# Shaping a minibinder against an HdeA/HdeB family protein

The binder covered a largely helical surface of an HdeA/HdeB family protein from the Rhizobium/Agrobacterium group, a stretch rich in aromatic and other nonpolar side chains, with charged residues at either end. All structures and binding effects described here were predicted by computation, and none was measured.

Target sequence: MSGNFRNTLSFTQRVATMAVGIFLIAGNLEPAFAIDMESRALWAASAMAEADYHRSNPCKQWKVDEQAVKKVIAWSGRTLEELRASEDYKSQRDAIAGVARQYGADMTCDANGATFDVDEHDYGVLRHSGW

Starting binder sequence: DLEEEVDGQNFTSPEDQAVVREIRSLISESKSLEKQAKDLEKDIAENPGENEEAKKIQVMFLKKNAIVAAVLAKLLFEKLVAENQ

Here is the predicted structure of the unmutated complex.
């Protein structure tokens, strides 16, 4: 009987990825342009953490689509270096690591693919690979 | 429907029941996030130009997190069932 899959997804790790939307929409008086650019950078940072996870932890089902990565970076208005240095990147990196610790590499691969699939979502960075 | 499949199972050990509670929590969270995404999409449609891009990106995050929760719930359930057969 395996005990490690009985650990549950940390609520804190998921809250970190969601807090941006609540903060940005909840009546913030900042200029709309600044909010839009910050929102792009937040998504792009998360996408770079996903891409970097899959480069370091390859799985057969999903591969990094490097053209899509370049598109997301360009859309964000930031450099890759700026994205990787951001708190949002670090939060997403740690969230992915937490999912991998709790559920294992194979389940993490499938969850990442479903969420960052370039064929299903605007500004994804993962492509379902051939068999 | 995963929630119906979970409800149809009879897990007796405290360890398995704890996993079932987490599966149900993940399903509930996924449904809540999908509803939030749909409500925000409706807000975008009814209020064009009001923080529209930031709201669209929040929809992307809500959908992403809903998918993560749903996939984890499904995979946890499949493992639980397999280990009890």
């Amino acid at each position: 009987m395996s005990g490690n899959f009985r650990n549950t997804l940390s609520f804190t790790q998921r809250v970190a990825t969601m807090a941006v939307g609540i903060f940005l929409i909840a009546g913030n008086l900042e200029p709309a342009f600044a909010i839009d650019m910050e929102s792009r950078a937040l998504w792009a940072a998360s996408a770079m953490a996903e891409a970097d996870y899959h480069r370091s932890n390859p799985c057969k089902q999903w591969k990094v689509d490097e053209q899509a990565v370049k598109k997301v970076i360009a859309w964000s208005g930031r450099t890759l270096e700026e994205l990787r240095a951001s708190e949002d990147y670090k939060s997403q990196r740690d969230a992915i690591a937490g999912v991998a610790r709790q559920y294992g590499a194979d389940m993490t691969c499938d969850a990442n693919g479903a969420t960052f699939d370039v064929d299903e979502h605007d500004y994804g960075v993962l492509r379902h690979s051939g068999w | 429907d995963l929630e119906e499949e979970v409800d149809g199972q009879n897990f007796t050990s405290p360890e398995d029941q704890a996993v079932v509670r987490e599966i149900r929590s993940l399903i509930s969270e996924s449904k809540s996030l999908e509803k939030q995404a749909k409500d925000l999409e409706k807000d975008i449609a009814e209020n064009p130009g009001e923080n529209e891009e930031a709201k669209k990106i929040q929809v992307m995050f809500l959908k992403k997190n809903a998918i993560v929760a749903a996939v984890l719930a499904k995979l946890l359930f499949e493992k639980l069932v397999a280990e009890n057969q």

The 85-residue binder laid its third helix along this surface, from a salt bridge between its E53 and target R40 to another between its E83 and target R6. Helix 2 added contacts with target F5 and R6.

## The middle of helix 3 and the neighboring helix 2

The first mutant carried I67→F, at a helix 3 position that rested against target A114 and T115. It was predicted to be tolerated, with no gain, and was not kept. The ring met the same residues, so its extra bulk apparently found nothing more to cover.

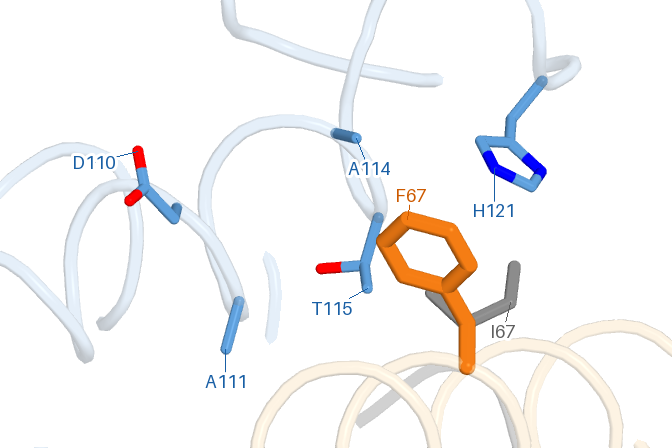
I67→F near target A114 and T115, with the old side chain gray, the new one orange and target residues blue. The close-ups each come from a single predicted structure, whose polar contacts are dashed; a bond that most other predictions lack is treated as absent in the text.

Next, L26→V, M60→Q, F61→L and N65→D came together. Binder M60 had lain against target W43 and Y123, and F61 against L42 and W43, while L26 and N65 only grazed target Y103 and M18, respectively. The mutant ranked far lower and could not be placed reliably. Weaker nonpolar packing around W43 is a plausible cause, although no mutation was tested alone.

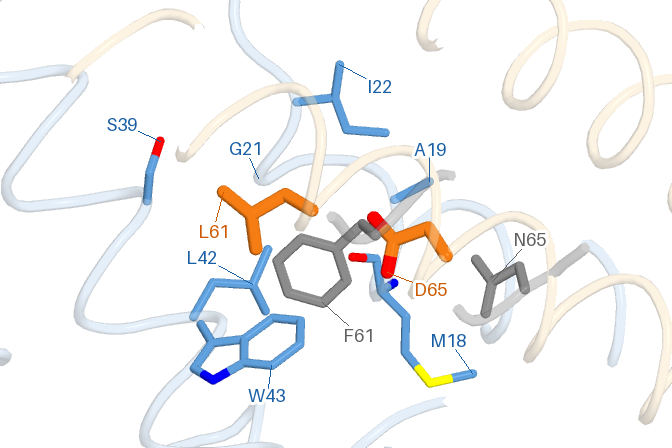
F61→L and N65→D with target M18, L42 and W43.

L33→Y and K55→R changed two binder residues that had no lasting contact with the target. The pair was predicted to bind better and became the best design so far. Y33 reached target A19, R55 stayed free, and binder A54, L62 and V68 picked up target I35, I22 and M18, respectively. The gain may reflect this broader contact, but cannot be assigned to either mutation.

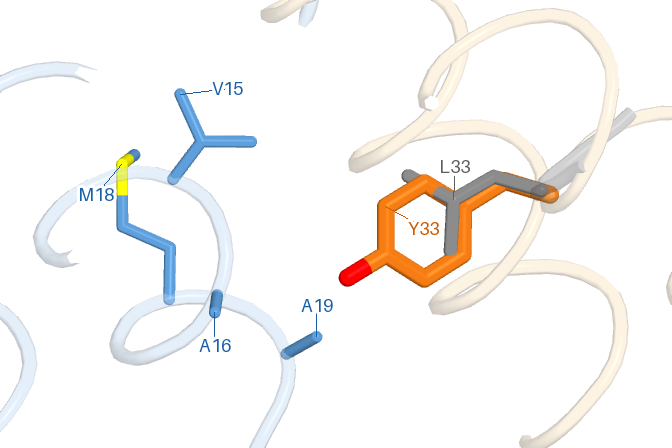
L33→Y beside target V15, M18 and A19.

That design then received E22→N, E29→D, M60→V and F61→Y. Binder E22 had touched target T8 and F11 and hydrogen-bonded to Y103, E29 had brushed T12 and V15, and M60 and F61 flanked target W43. The predicted effect was strongly negative, leaving no dependable binding mode. A short, branched valine and an added hydroxyl may have fitted poorly around the tryptophan, though the helix 2 changes could also have contributed.

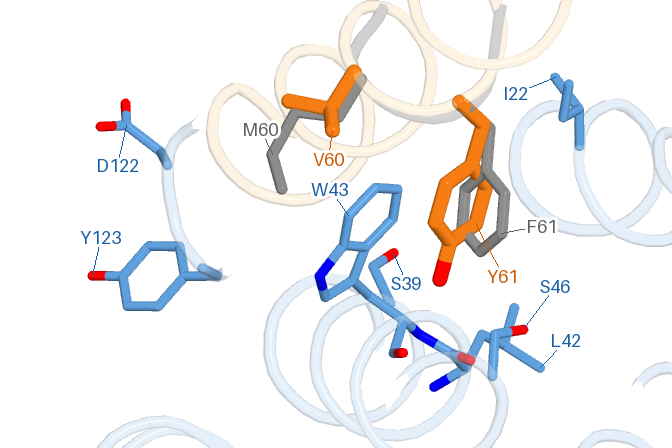
F61→Y and M60→V laid onto the earlier design's pose, near target L42, W43 and Y123.

E29→S was paired with K64→L. Binder E29 made only glancing contact with target T12 and V15, whereas K64 lay against target W43, T115 and F116. This mutant was predicted to bind far worse, and its position on the target was uncertain. I would suspect the more engaged site: lysine offers a flexible chain and a charged tip that can suit aromatic neighbors, and leucine lacks that reach and charge. The serine could not be excluded, however.

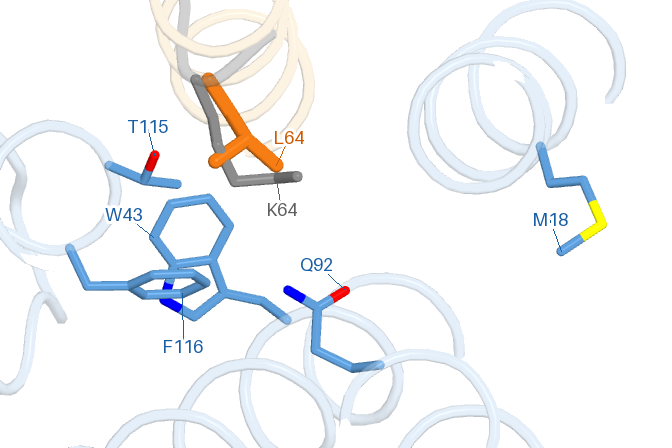
K64→L among target W43, T115 and F116.

V68→F enlarged a binder residue that touched target M18 and T115. It was predicted to stabilize the complex and was carried forward. The ring lay against target V99 and A111 instead; elsewhere, binder N51 and Q58 gained target I35 and F23, while L62 lost I22. A larger, flat side chain probably reached a nonpolar patch that valine was too short to cover.

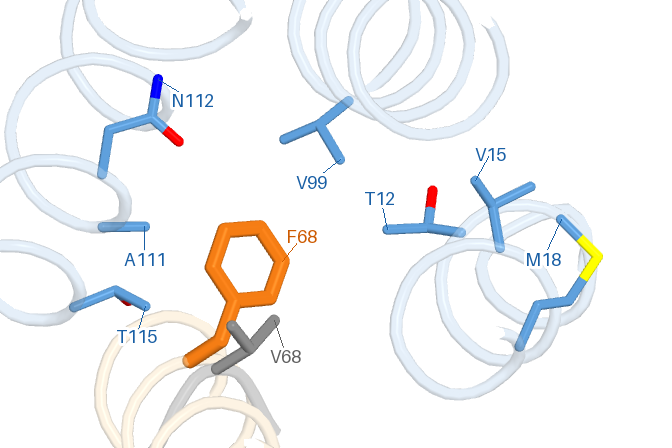
V68→F with target M18, V99, A111 and T115.

With F68 in place, N65→E altered a residue that skimmed target A16 and V20. The ranking hardly moved, and asparagine stayed. E65 formed a hydrogen bond to target T12, while binder N51 lost I35. The new bond may only have repaid the cost of taking a carboxylate partly out of water.

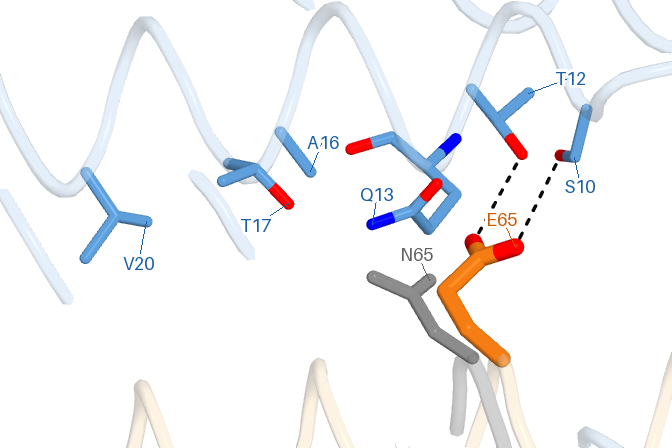
N65→E near target T12, A16 and V20.

## The connecting loop and the helical faces

N51→G removed a side chain that leaned on target I35 from the loop before helix 3. The predicted effect was neutral, so the best design so far stood. The binder shifted, G51 lightly touched target A32 and D36, and binder V19 lost R6. The asparagine's contact thus seemed dispensable.

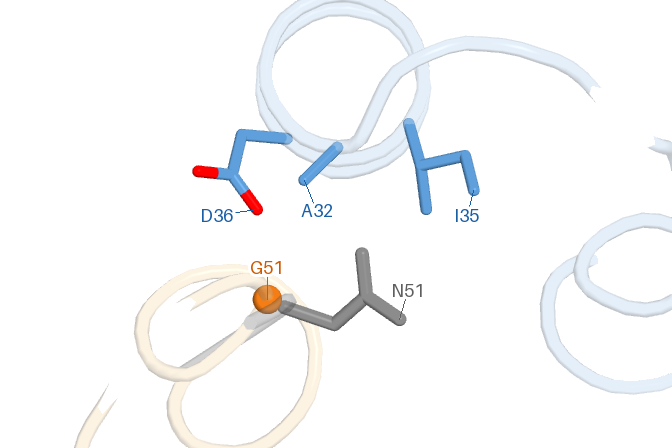
N51→G beside target A32, I35 and D36.

In helix 2, E22→M and S25→V replaced a hydrogen-bond partner of target Y103 and a serine with no steady contact. The mutant ranked lower. M22 met target T12, V25 found no partner, and the binder moved, gaining a contact between its I67 and target H121 but losing those of V19, N51 and Q58 with target R6, I35 and F23. The added nonpolar surface apparently did not compensate for the rearrangement.

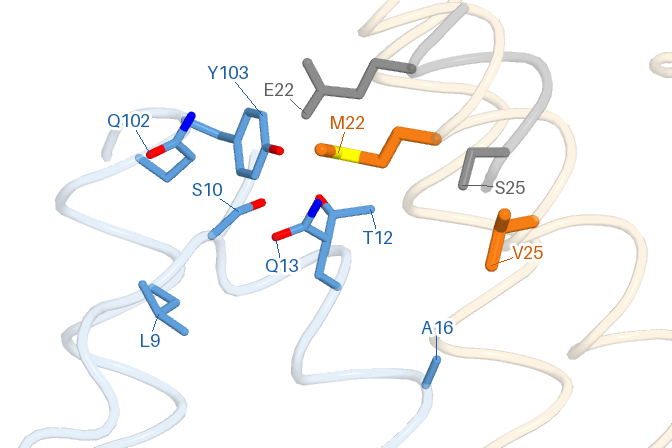
E22→M and S25→V with target T12 and Y103.

Another mutant combined V19→N, N65→Q, L72→D and L76→A. Binder V19 had rested on target R6, and N65 was barely in reach of A16 and V20. Both leucines covered target Y103, with L72 also on A111 and L76 on M107. The combination was predicted to be severely damaging, and no credible pose emerged. Putting a charge against this nonpolar patch while shrinking a neighboring leucine is a likely explanation, though the individual effects were not separated.

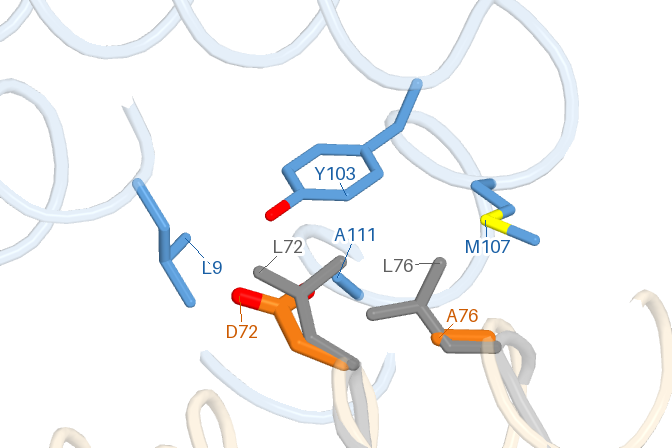
L72→D and L76→A laid onto the earlier design's pose, near target Y103, M107 and A111.

I57→F changed a binder residue nestled against target S39, R40 and W75. On its own, it was predicted to destabilize the complex greatly. Phenylalanine kept those neighbors, but binder N51, M60 and K79 lost target I35, Y123 and M107, respectively. Losses so widely spread suggest that the ring was too bulky for the site and disturbed the seating of the whole helix.

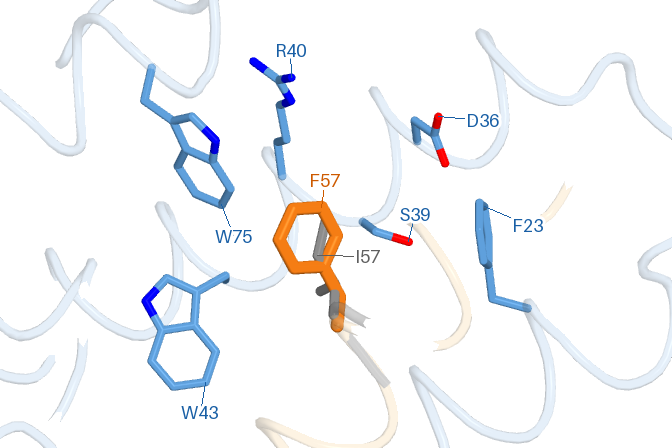
I57→F against target S39, R40 and W75.

F68→H exchanged the ring lying on target V99 and A111 for a more polar one. It ranked about level, and phenylalanine was retained. Histidine held both contacts, although binder N51 and Q58 lost target I35 and F23. Shape and reach therefore seemed to matter more here than strict hydrophobicity.

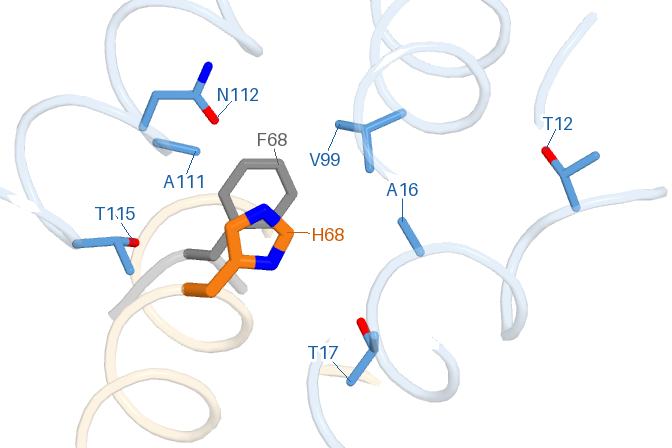
F68→H next to target V99 and A111.

A18→K, N51→D, A54→E and N65→D each introduced a charge. Binder A18 had no stable partner, N51 and A54 touched target I35, A54 also made a backbone hydrogen bond to D36, and N65 grazed A16 and V20. The set was predicted to be tolerated but was not adopted. In a shifted pose, E54 lay on target I22, D51 and D65 brushed A26 and T12, and K18 remained free. Gains elsewhere, such as binder V71 on target A114, may have balanced losses such as V19 on R6.

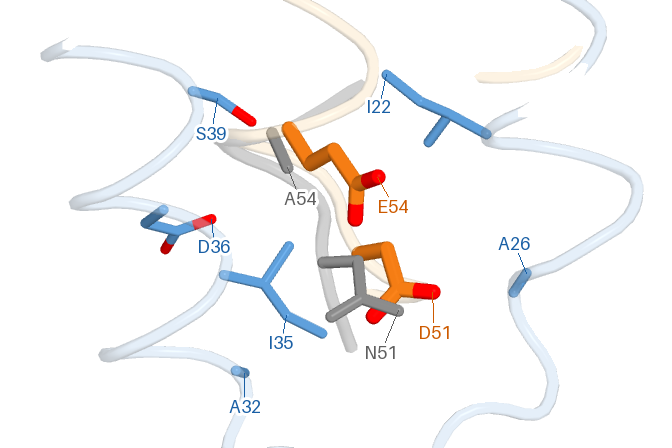
A54→E and N51→D with target I22, A26, I35 and D36.

V19→I, Y33→L, N51→G and N65→D followed. Binder V19 and N51 had contacted target R6 and I35, while Y33 by now only skimmed Q13, as N65 did A16 and V20. Predicted binding was essentially unchanged, and the mutant was set aside. The pose shifted, binder Q58 lost target F23, and of the new residues only G51 touched the target, faintly, at A32 and D36. These positions, including the previously adopted tyrosine, apparently bore little load in this design.

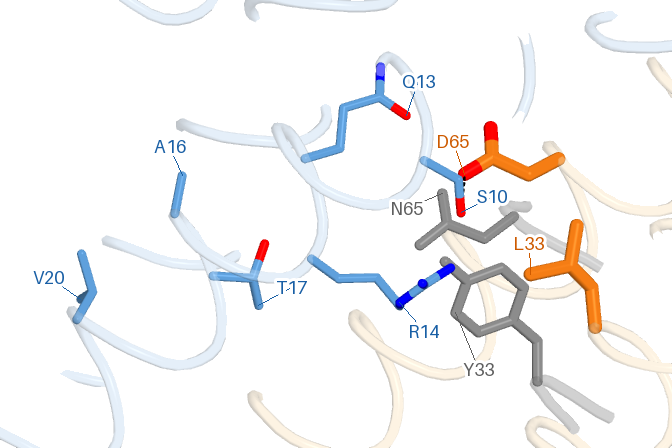
N65→D and Y33→L near target Q13, A16 and V20.

## The target's Y103 patch and N-terminal segment

L26→M, N51→G, L62→Y and L75→S were made together. Binder L26 and L62 had no persistent contacts at this stage, N51 leaned on target I35, and L75 on M107. The combination was predicted to be advantageous and became the best design so far.

M26 spanned target R14 and Y103, Y62 covered I22, S75 still touched M107, and G51 grazed A32 and D36. Binder V71 and L80 gained target D110 and F5, and L72 traded A111 for M107, while E22 lost its hydrogen bond to Y103 and Q58 its contact with F23. The longer methionine and tyrosine plausibly widened the interface, but neither was tested alone.

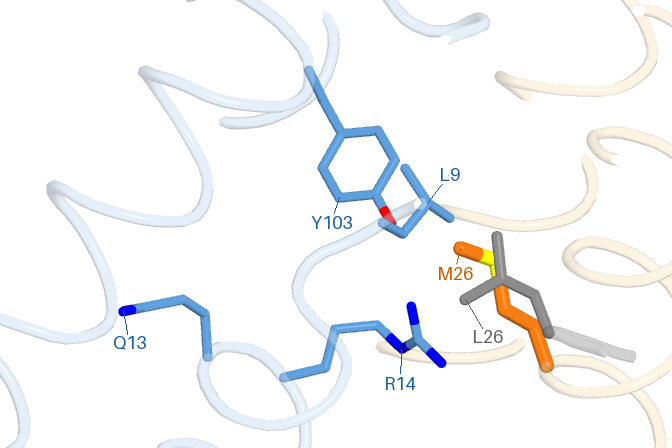
L26→M with target L9, R14 and Y103.

On this new background came E15→Q and K79→R. Binder E15 scarcely reached target R6, and K79 lay across F5 and M107. The mutant ranked about the same and was not kept. Q15 made no steady contact, while R79 held M107, gave up F5 and hydrogen-bonded to the backbone of target Y103; binder L72 also gained V99. The exchange of packing for a polar contact may have been roughly even.

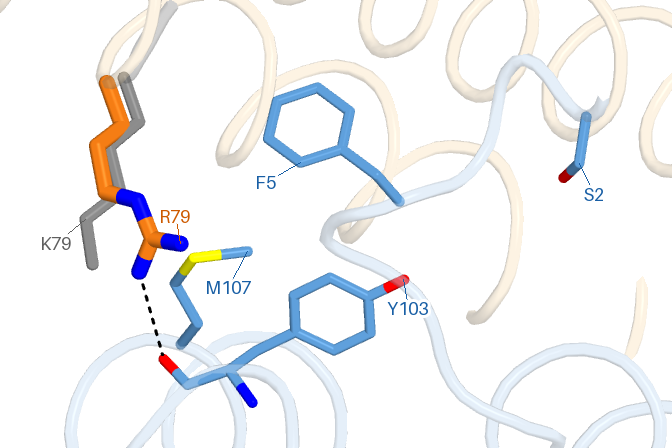
K79→R near target F5, Y103 and M107.

E29→D shortened a binder residue that now rested on target F11 and formed a salt bridge with R14. The predicted effect was negligible, and glutamate remained. D29 hydrogen-bonded to target T12 instead, binder E22 regained its bond to Y103, and Q58 and F61 reached target I22. This edge seemed able to settle into alternative arrangements of similar worth.

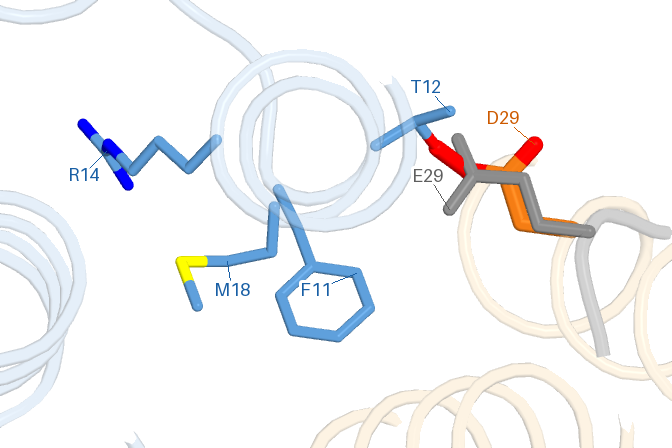
E29→D beside target F11, T12 and R14.

R55→K and K79→R swapped basic residues at a binder position without steady contacts and at the one touching target F5 and M107. The pair was predicted to bind about equally well, leaving the best design so far unchanged. K55 stayed free, and R79 again held M107 and bonded to the Y103 backbone. Either basic residue appeared acceptable at both sites.

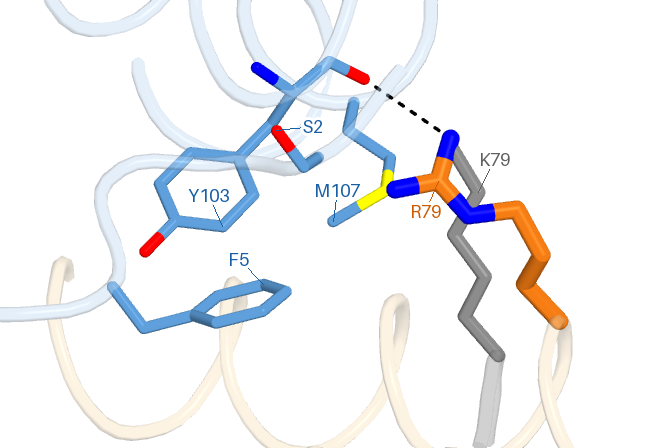
K79→R with target S2, F5, Y103 and M107.

K64→L was then combined with N65→Y. Binder K64 lay against target W43, T115 and F116 and hydrogen-bonded to the T17 backbone, while N65 touched target M18 and bonded to its backbone. The mutant was predicted to bind worse. L64 kept the packing but lost the hydrogen bond, whereas Y65 preserved both M18 interactions and added A19 and I22. Since both mutants containing K64→L ranked lower, losing the lysine is the likelier cause, although it was never changed alone.

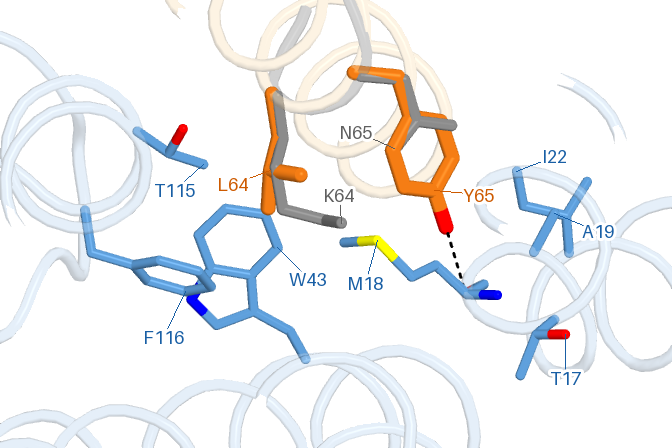
K64→L and N65→Y among target T17, M18, I22, W43 and F116.

## The interface as a whole

The best design overall carried L26→M, L33→Y, N51→G, K55→R, L62→Y, V68→F and L75→S. It ranked far higher than the start, and its interface was predicted with confidence.

Final binder sequence: DLEEEVDGQNFTSPEDQAVVREIRSMISESKSYEKQAKDLEKDIAENPGEGEEARKIQVMFYKKNAIFAAVLAKSLFEKLVAENQ

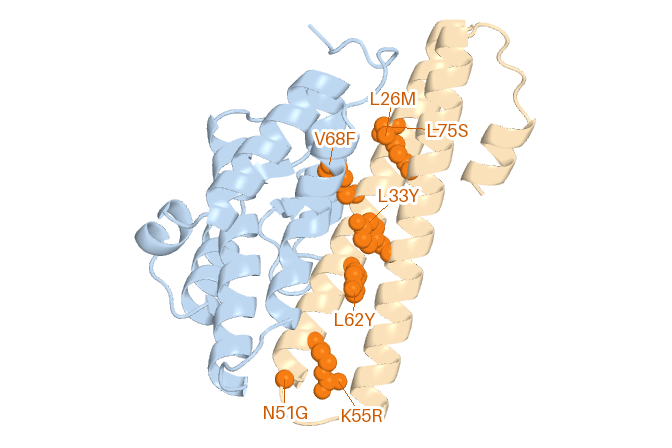
The whole final complex, with the target pale blue, the binder pale orange and side chains that differ from the start as orange spheres.

Against this target, the predictions favored a long helix with a closely fitted, mostly nonpolar face. Binder position 57 suited isoleucine against target S39, R40 and W75, while position 68 benefited from a ring, phenylalanine or histidine, reaching V99 and A111. Combined mutants suggested keeping binder M60, F61 and K64 around target W43, and L72 and L76 over Y103 and M107. Longer side chains at binder positions 26 and 62 accompanied a further predicted gain. The salt bridges to target R6 and R40 were present in both the starting and final designs, but their worth was not tested.

The predictions were permissive toward the substitutions tried at binder positions 51, 55, 67 and 79, and toward acidic residues at 65; a new hydrogen bond at the rim did not by itself improve the ranking. They argued most clearly against a bulky ring at 57 and, with less certainty about individual causes, against leucine at 64, remodeling 60 and 61 together, and replacing the leucines at 72 and 76 with charged or small residues.